# Reading an Interface: A Small Helical Binder on MbtK

## The starting design and how it sits

The target is the lysine N-acyltransferase MbtK from Bacillales, possibly only one domain of it. The structures here are modelled complexes of target and binder, and the binding outcomes are predictions drawn from those models, not measurements. Whether any of these designs binds in reality is unknown.

Target, MbtK: MITHMKQTSYKNELADGQSVEFRPFQRREDEERLFQWMHKEHVIPYWQLNLTREAFRSHIDKAVRDTHQQLWIGLVNGIPMSYWETYDVKDDVVGRHYKYQLDDQGVHLLFGPESFLGKGLAAPLVKEMLSLIYDHSKAVKIVAEPDIRNHKMIHVFQKCGFQPVKPINLPDKIGLLMVHYREKGGEMLER

Binder, starting design: NLRDARAKLEKGKFDIEEVLPPETVRLFRKFLKEKGIDAKKLTPQEKFQYYLEWVEEYGAELDQ

The binder is a 64-residue helical miniprotein, and it touches MbtK in three places. Helix 1 lies along the target's strand residues N169 to I174. There the binder's R6 uses its backbone to hydrogen-bond N169 and its side chain to reach the backbone of L170 and K173, while L2, L9 and E10 sit on either side. The loop after helix 1 places F14 against the target's I148, P167 and I174, with I16, V19 and L20 near I148 and R149. Helix 3 covers the rest: F48, Y51 and L52 face I148, P164, P167 and L176, and V55, E56 and L62 face the target helix that carries H151, I154, H155 and Q158.

Each design below is built on the current lead, the best design so far, and is compared with it.

## The loop and the face of helix 3

The first design carries F14L, F48A, Y51I and E56V. The complex between MbtK and this variant is predicted to bind far less tightly than the current lead, which stays in place. In the lead, F14 and F48 lie against I148 and P167, the Y51 side chain hydrogen-bonds the backbone of I148, and E56 rests on Q158. The model finds no reliable placement for the variant, so its new contacts cannot be read. One likely contributor is Y51I, since isoleucine's side chain cannot form a hydrogen bond.

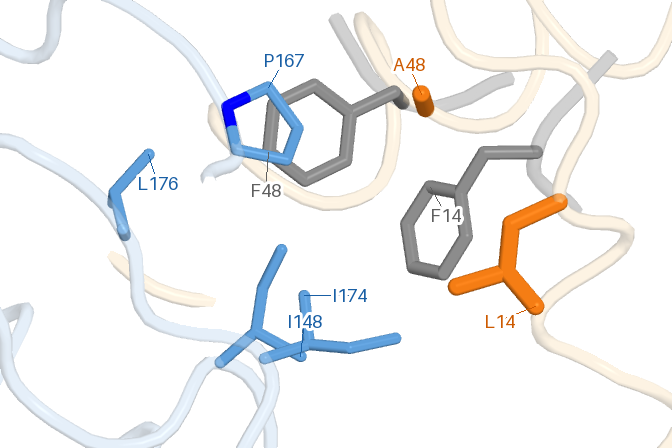
F14L and F48A near the target's I148, P167, I174 and L176, with the old side chains gray, the new ones orange and the target blue; the variant is laid onto the earlier pose. Each close-up shows one of several predicted models, with close polar atoms joined by dashes; the description keeps to bonds found in a majority of the models.

The next design combines L2Y, I16Y, L20E and D63P. Once this variant is adopted, the binder is expected to hold the target much more loosely, and the lead is kept. L2 touches I174, I16 touches I148, L20 lies on R149, and D63 only grazes G118. Again no trustworthy pose emerges. Tyrosine is much larger than isoleucine, so position 16 may lack room for it, though four simultaneous changes leave the cause open.

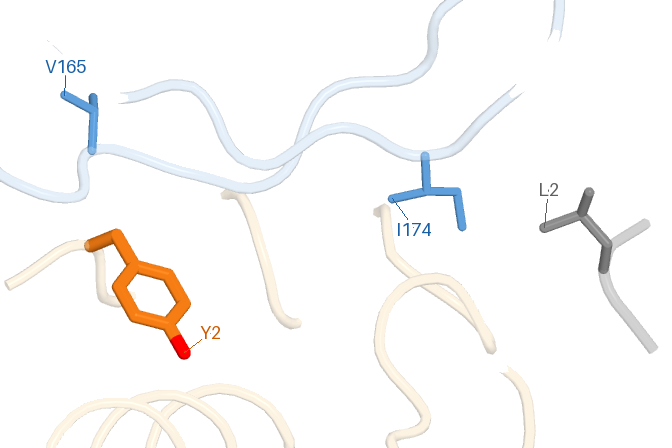
L2Y beside the target's V165 and I174, with the variant laid onto the earlier pose.

A third design makes A5Q, F14L, Y51F and L62M. Should these substitutions be made, recognition of the target is predicted to deteriorate sharply; the lead is unchanged. A5 has only slight contact with I174, and L62 rests on H151. Y51F is the most conservative change, removing a single hydroxyl group, but that group is what lets the side chain bond to the backbone of I148. Its loss may contribute, as may the return of F14L. The model gives no dependable view of what replaces these contacts.

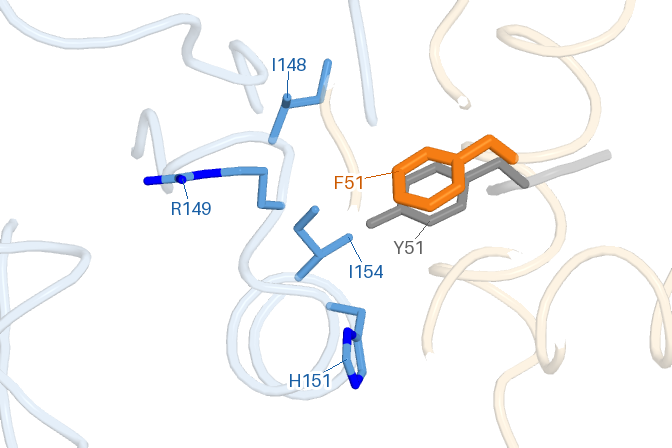
Y51F near the target's I148, R149, H151 and I154, with the variant laid onto the earlier pose.

## Helix 3 over the target's histidines

This design pairs L20N with V55Q. The complex between MbtK and the variant is predicted to bind far less tightly than the current lead, which remains. Here the model does show the new contacts. N20 hydrogen-bonds H151 instead of resting on R149. Q55 hydrogen-bonds both H151 and its backbone, but no longer touches H155, which V55 both contacted and bonded through its own backbone. Elsewhere Y51 gains H151 and L52 gains L176, while E56 loses Q158 and L62 loses H151. Exchanging apolar valine for polar glutamine probably costs more than the new hydrogen bonds return.

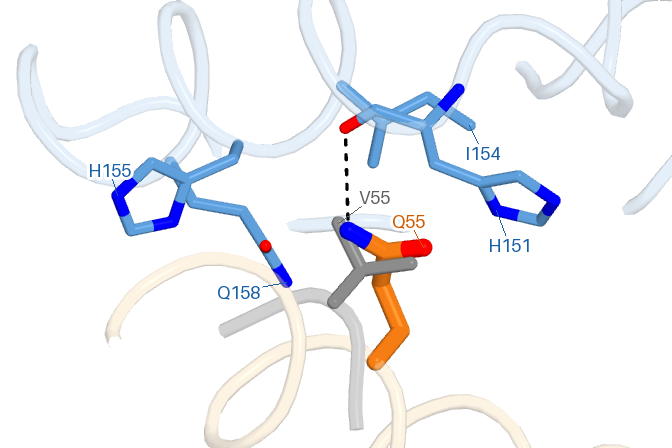
V55Q among the target's H151, I154, H155 and Q158.

The following design has L2V, E10K, I16F and L52H. Once it is adopted, the binder is predicted to grip the target much more loosely, so the lead stands. L2 lies on I174, E10 hydrogen-bonds N169, I16 touches I148 and L52 rests on P164. The variant's pose is too uncertain to interpret. Histidine is more polar than leucine and so probably a poorer partner for P164, but the reversed charge at E10 and the added bulk at I16 could matter as much.

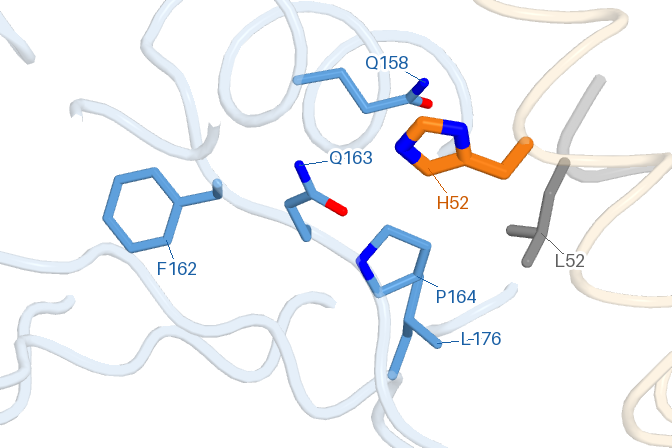
L52H near the target's Q158, F162, Q163, P164 and L176.

## Helix 1 along the strand

The next design makes R6K and K13E. Should these substitutions be made, recognition of the target is predicted to improve, and this variant becomes the current lead. K6 keeps nearly everything R6 had: the backbone hydrogen bond to N169, contact with N169 and I174, and a side-chain bond to the backbone of L170, with P171 now replacing K173 as the second partner. Position 13 has no steady contact before or after. L2 gains K173, while L9 loses N169 and F14 loses P167. These contacts do not explain the gain, and the two edits are not separated.

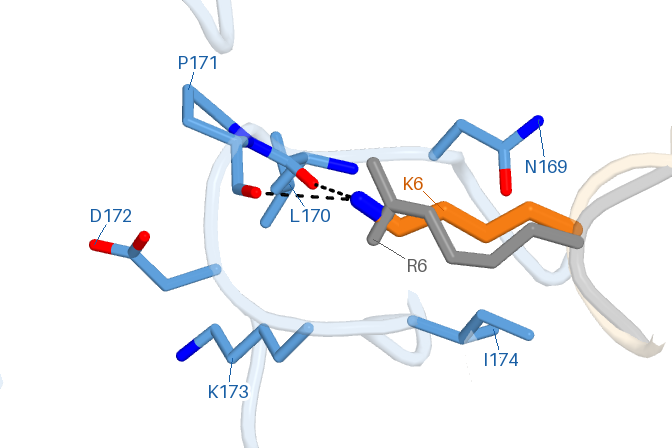
R6K along the target's N169, L170, P171, D172, K173 and I174.

E10N and F14D come next. The complex between MbtK and this variant is predicted to bind far less tightly than the current lead, which is retained. E10 hydrogen-bonds N169, and F14 now lies against I148 and I174. No confident arrangement is found for the variant. A negatively charged aspartate is probably a poor match for two isoleucines, although E10N may also contribute.

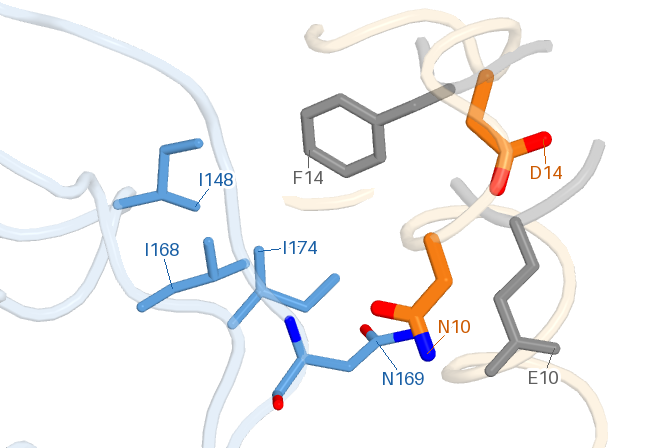
E10N and F14D near the target's I148, I168, N169 and I174, with the variant laid onto the earlier pose.

The design after that has K6Y and I16V. Once it is adopted, the binder is expected to hold the target more loosely, a plain loss, and the lead is kept. Y6 still touches N169 and I174, adds K173, and bonds the backbone of L170 and K173, but its own backbone no longer bonds N169. V16 has only marginal contact with I148. L9 gains N169 and L52 gains L176; L20 loses R149, and E56 loses a backbone bond to H155. The missing bond between position 6 and N169 is a plausible part of the cost.

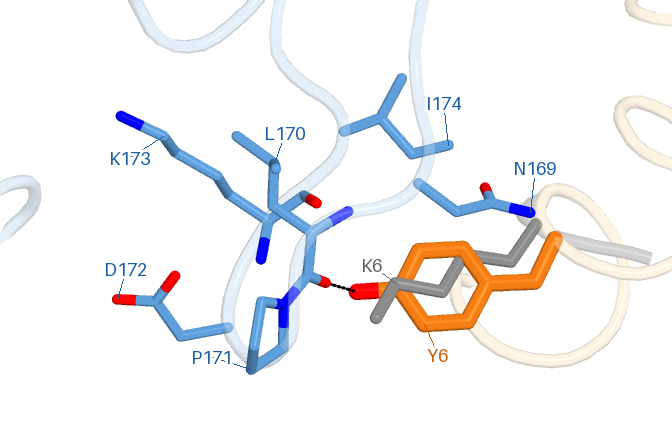
K6Y along the target's N169, L170, P171, D172, K173 and I174.

## The length of helix 3

Four substitutions fall on helix 3 in this design: F48L, V55A, E56P and L62Q. Should they be made, recognition of the target is predicted to continue essentially unaltered, and the lead stays. L48 keeps P167 but gives up I148 and L176, and A55 keeps only H151. P56 touches I154, H155 and Q158, and Q62 hydrogen-bonds H151 and meets K152. Y51 gains I148, A60 gains H155, and L52 exchanges P164 for L176. The new contacts may offset those lost by the smaller side chains.

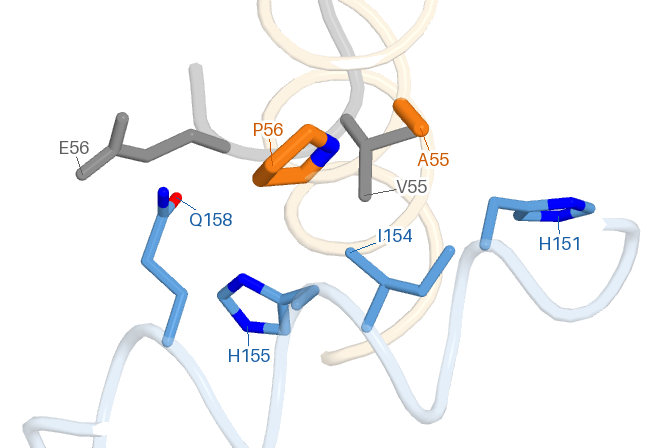
V55A and E56P among the target's H151, I154, H155 and Q158.

The next design makes L52F and E56D. The complex between MbtK and this variant is predicted to bind far less tightly than the current lead, which is unchanged. F52 keeps P164 and adds L176, so contact at this position grows. D56, in contrast, only skims H155 and Q158, where E56 had backbone bonds to both. K6 also loses its backbone bond to N169. Aspartate is shorter than glutamate, which may explain its weaker contact with Q158, but the effect of F52 cannot be separated.

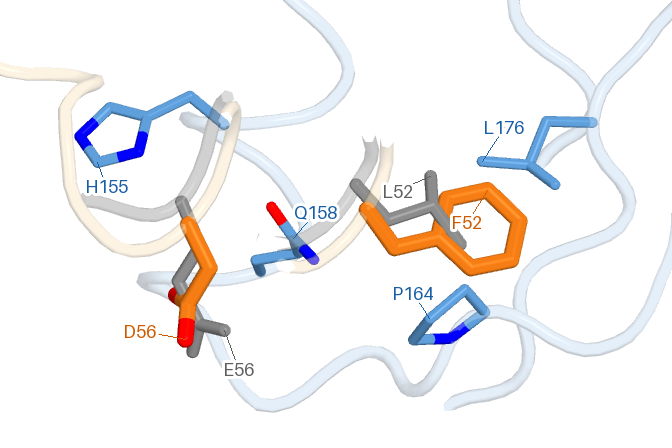
L52F and E56D near the target's H155, Q158, P164 and L176.

L20Q, F48M, G59L and L62M follow. Once this variant is adopted, the binder is predicted to hold the target more loosely, and the lead remains. Q20 keeps R149 and bonds the backbone of I148. M48 keeps I148 and P167 but loses L176, L59 gains H151 and H155, and M62 has no steady contact. L9 gains N169, F14 gains P167, and D63 forms a salt bridge with K159, while V55 and E56 lose their backbone bonds to H155. Those losses may outweigh the gains, but the contacts do not settle it.

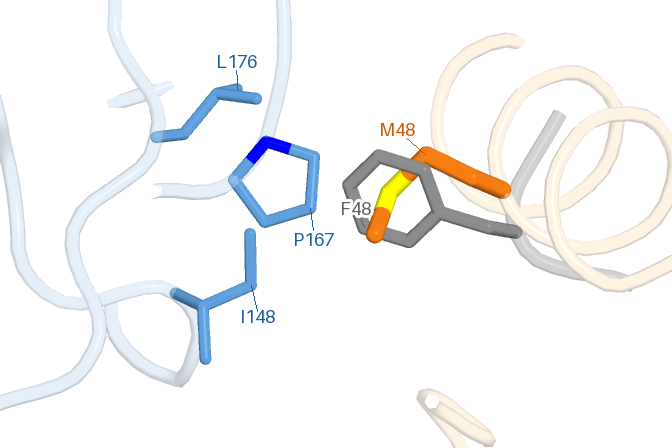
F48M near the target's I148, P167 and L176.

## Both ends of the interface

The next design changes K6L, E10I, F14H and V55T. Should these substitutions be made, recognition of the target is predicted to deteriorate sharply; the lead stays. The binder shifts on the target. L6 and H14 have no steady contact, and I10 only grazes P167. T55 keeps H151, I154 and its backbone bond to H155, and adds a hydrogen bond to Q158. T24, Y51 and W54 gain H151, while L2 loses K173 and L9 loses I168. Leucine and isoleucine side chains cannot form hydrogen bonds, which probably weakens the hold of helix 1 on the strand.

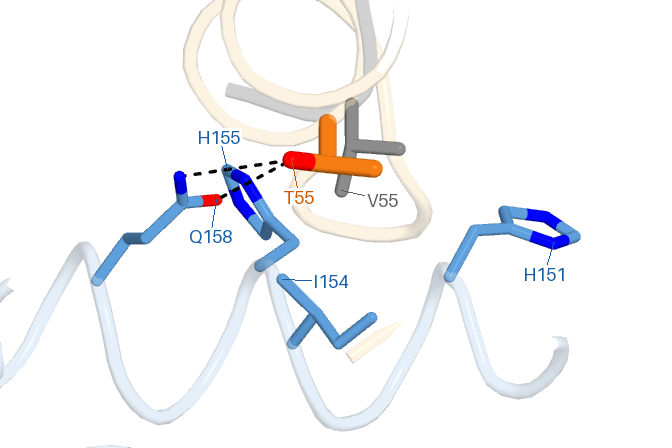
V55T among the target's H151, I154, H155 and Q158.

F48L and E56H are paired next. The complex between MbtK and this variant is predicted to bind more tightly than the running best, so it becomes the current lead. L48 keeps P167 and gives up I148 and L176. H56 still rests on Q158 but loses the backbone bonds to H155 and Q158. L52 gains L176, perhaps filling in for the smaller side chain at 48. That is only a partial explanation, since the contacts lost outnumber those gained, and the two edits are not separated.

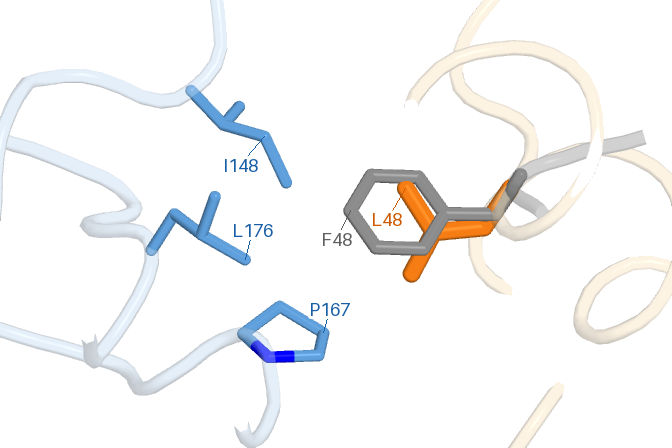
F48L near the target's I148, P167 and L176.

This design makes F14M and L48S. Once it is adopted, the binder is expected to hold the target about as before, and the lead is kept. M14 lies on P167 rather than I148 and I174, and S48 touches nothing steadily. The pose shifts: L9 gains N169 and I174, and E10 gains contact with N169, while V19 and L20 leave R149 and Y51 loses its bond to the backbone of I148. The added helix 1 contacts may balance the losses.

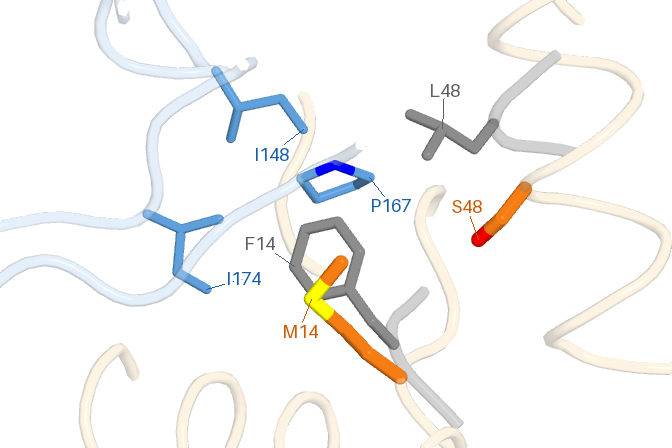
F14M and L48S near the target's I148, P167 and I174.

F14Q and V55R come together next. Should they be made, recognition of the target is predicted to deteriorate sharply, and the lead is unchanged. Q14 has no steady contact. R55 hydrogen-bonds H151 and touches H151, I154 and P164, but loses both contact and backbone bond to H155. In the shifted pose Y51 gains I148, L20 moves from R149 to I148, and P21 reaches R149; V19 loses R149 and L9 loses I168. Polar glutamine is probably a poor replacement for phenylalanine beside I148 and I174.

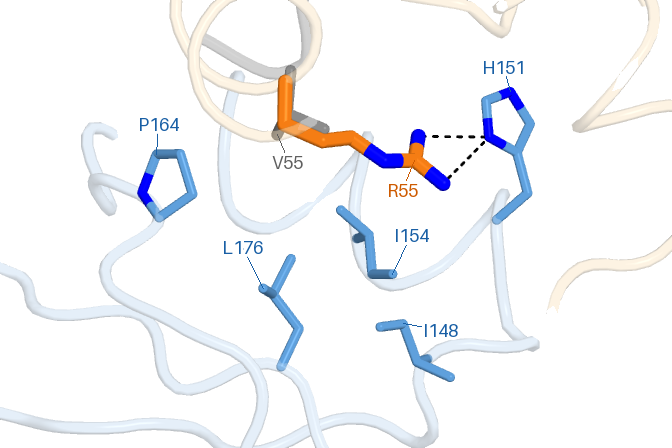
V55R near the target's I148, H151, I154, P164 and L176, with the old binder laid onto the new pose.

## From the strand to the end of helix 3

K6Y, L48F, V55I and H56A make up this design. The complex between MbtK and the variant is predicted to bind far less tightly than the current lead, which remains. F48 regains I148, P167 and L176, and I55 keeps every contact of V55. A56 only brushes H155 and Q158, and L52 loses L176. Y6 bonds the backbone of L170 alone, and again its own backbone misses N169. That recurring loss may contribute, but four changes are mixed here.

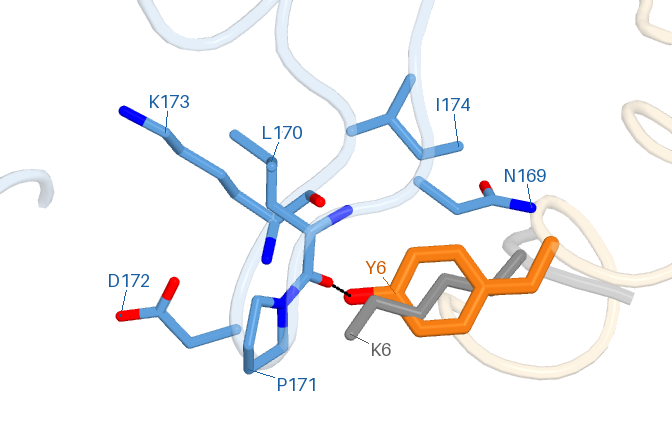
K6Y along the target's N169, L170, P171, D172, K173 and I174.

The next design has D4E, A7K, I16V and L62Q. Once it is adopted, the binder is predicted to hold the target more tightly, and it becomes the current lead. Positions 4 and 7 make no steady contact before or after. V16 has only marginal contact with I148, and Q62 lets go of H151. L9 gains N169, Y51 gains I148, and F14 exchanges I148 for P167; L20 loses R149, and V55 loses its backbone bond to H155. The contacts do not clearly account for the improvement.

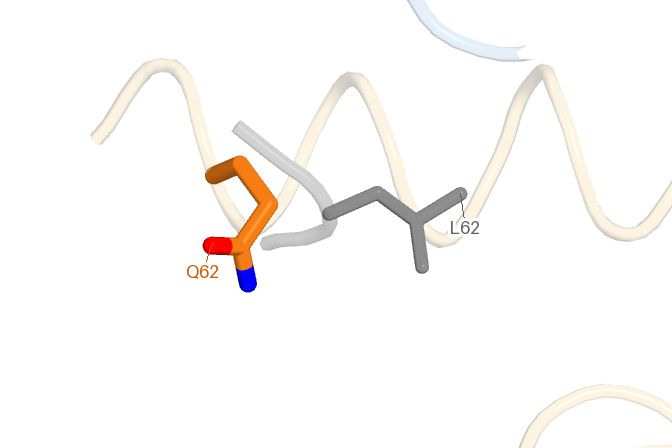
L62Q on helix 3, with the old binder laid onto the new pose and no target residue close enough to be drawn.

The last design pairs K6Q with L20M. Should these be made, recognition of the target is predicted to continue unaltered, and the lead stays. Q6 keeps its backbone bond to N169, its contact with N169 and I174, and side-chain bonds to the backbone of L170 and K173. M20 only grazes I148. L2 gains D172, while E10 loses its bond to N169 and L52 loses L176. Glutamine is polar and can hydrogen-bond, which probably lets it stand in for lysine.

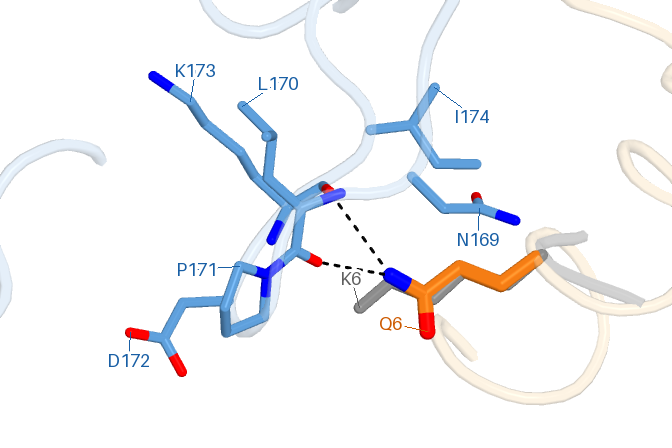
K6Q along the target's N169, L170, P171, D172, K173 and I174.

## The best design and what this target wants

The best design overall is the one that brought in D4E, A7K, I16V and L62Q, on top of R6K, K13E, F48L and E56H. It is predicted to bind far better than the starting design.

Final binder: NLREAKKKLEKGEFDVEEVLPPETVRLFRKFLKEKGIDAKKLTPQEKLQYYLEWVHEYGAEQDQ

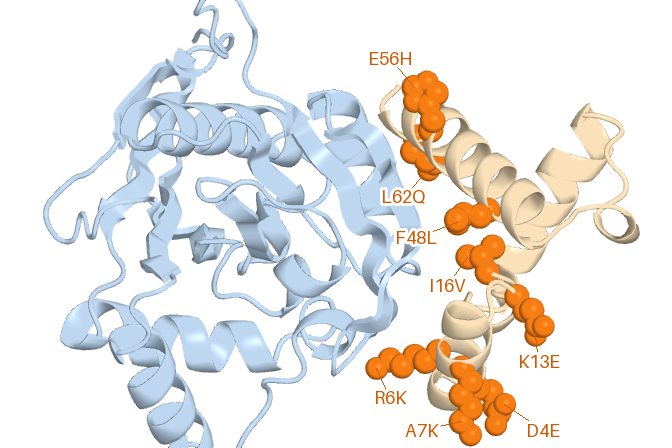
The whole final complex, with the target pale blue, the binder pale orange and the side chains that differ from the start shown as orange spheres.

On helix 1, the predictions favor a polar, hydrogen-bonding side chain at position 6 that reaches the backbone around L170 while the binder's own backbone holds N169. Lysine and glutamine both keep this arrangement; tyrosine and leucine lose the N169 bond, in designs that fare worse. L2 and L9 supply apolar contact beside it. Glutamate at 10 is best left alone, since every design that replaces it falls far behind, though always in company with other changes.

At position 14, phenylalanine suits the apolar surface of I148, P167 and I174. Methionine is tolerated in one combination, while leucine and the polar or charged replacements appear only in much weaker designs. Position 16 seems to accept valine but not a large aromatic.

On helix 3, leucine is enough at 48, Y51 is worth keeping for its bond to I148, and leucine at 52 suits P164 and L176. Position 55 favors a small apolar side chain against H151, I154 and H155: glutamine, threonine and arginine all accompany large predicted losses, even where they add hydrogen bonds. Position 56 accepts histidine, and 62 accepts glutamine. Near the end of the helix, D63 pairs with the target's K159, so a negative charge there is favored.

The broadest caution is that more contact does not guarantee a better prediction. Since nearly every design mixes several changes, these preferences are best treated as starting points for single-substitution tests.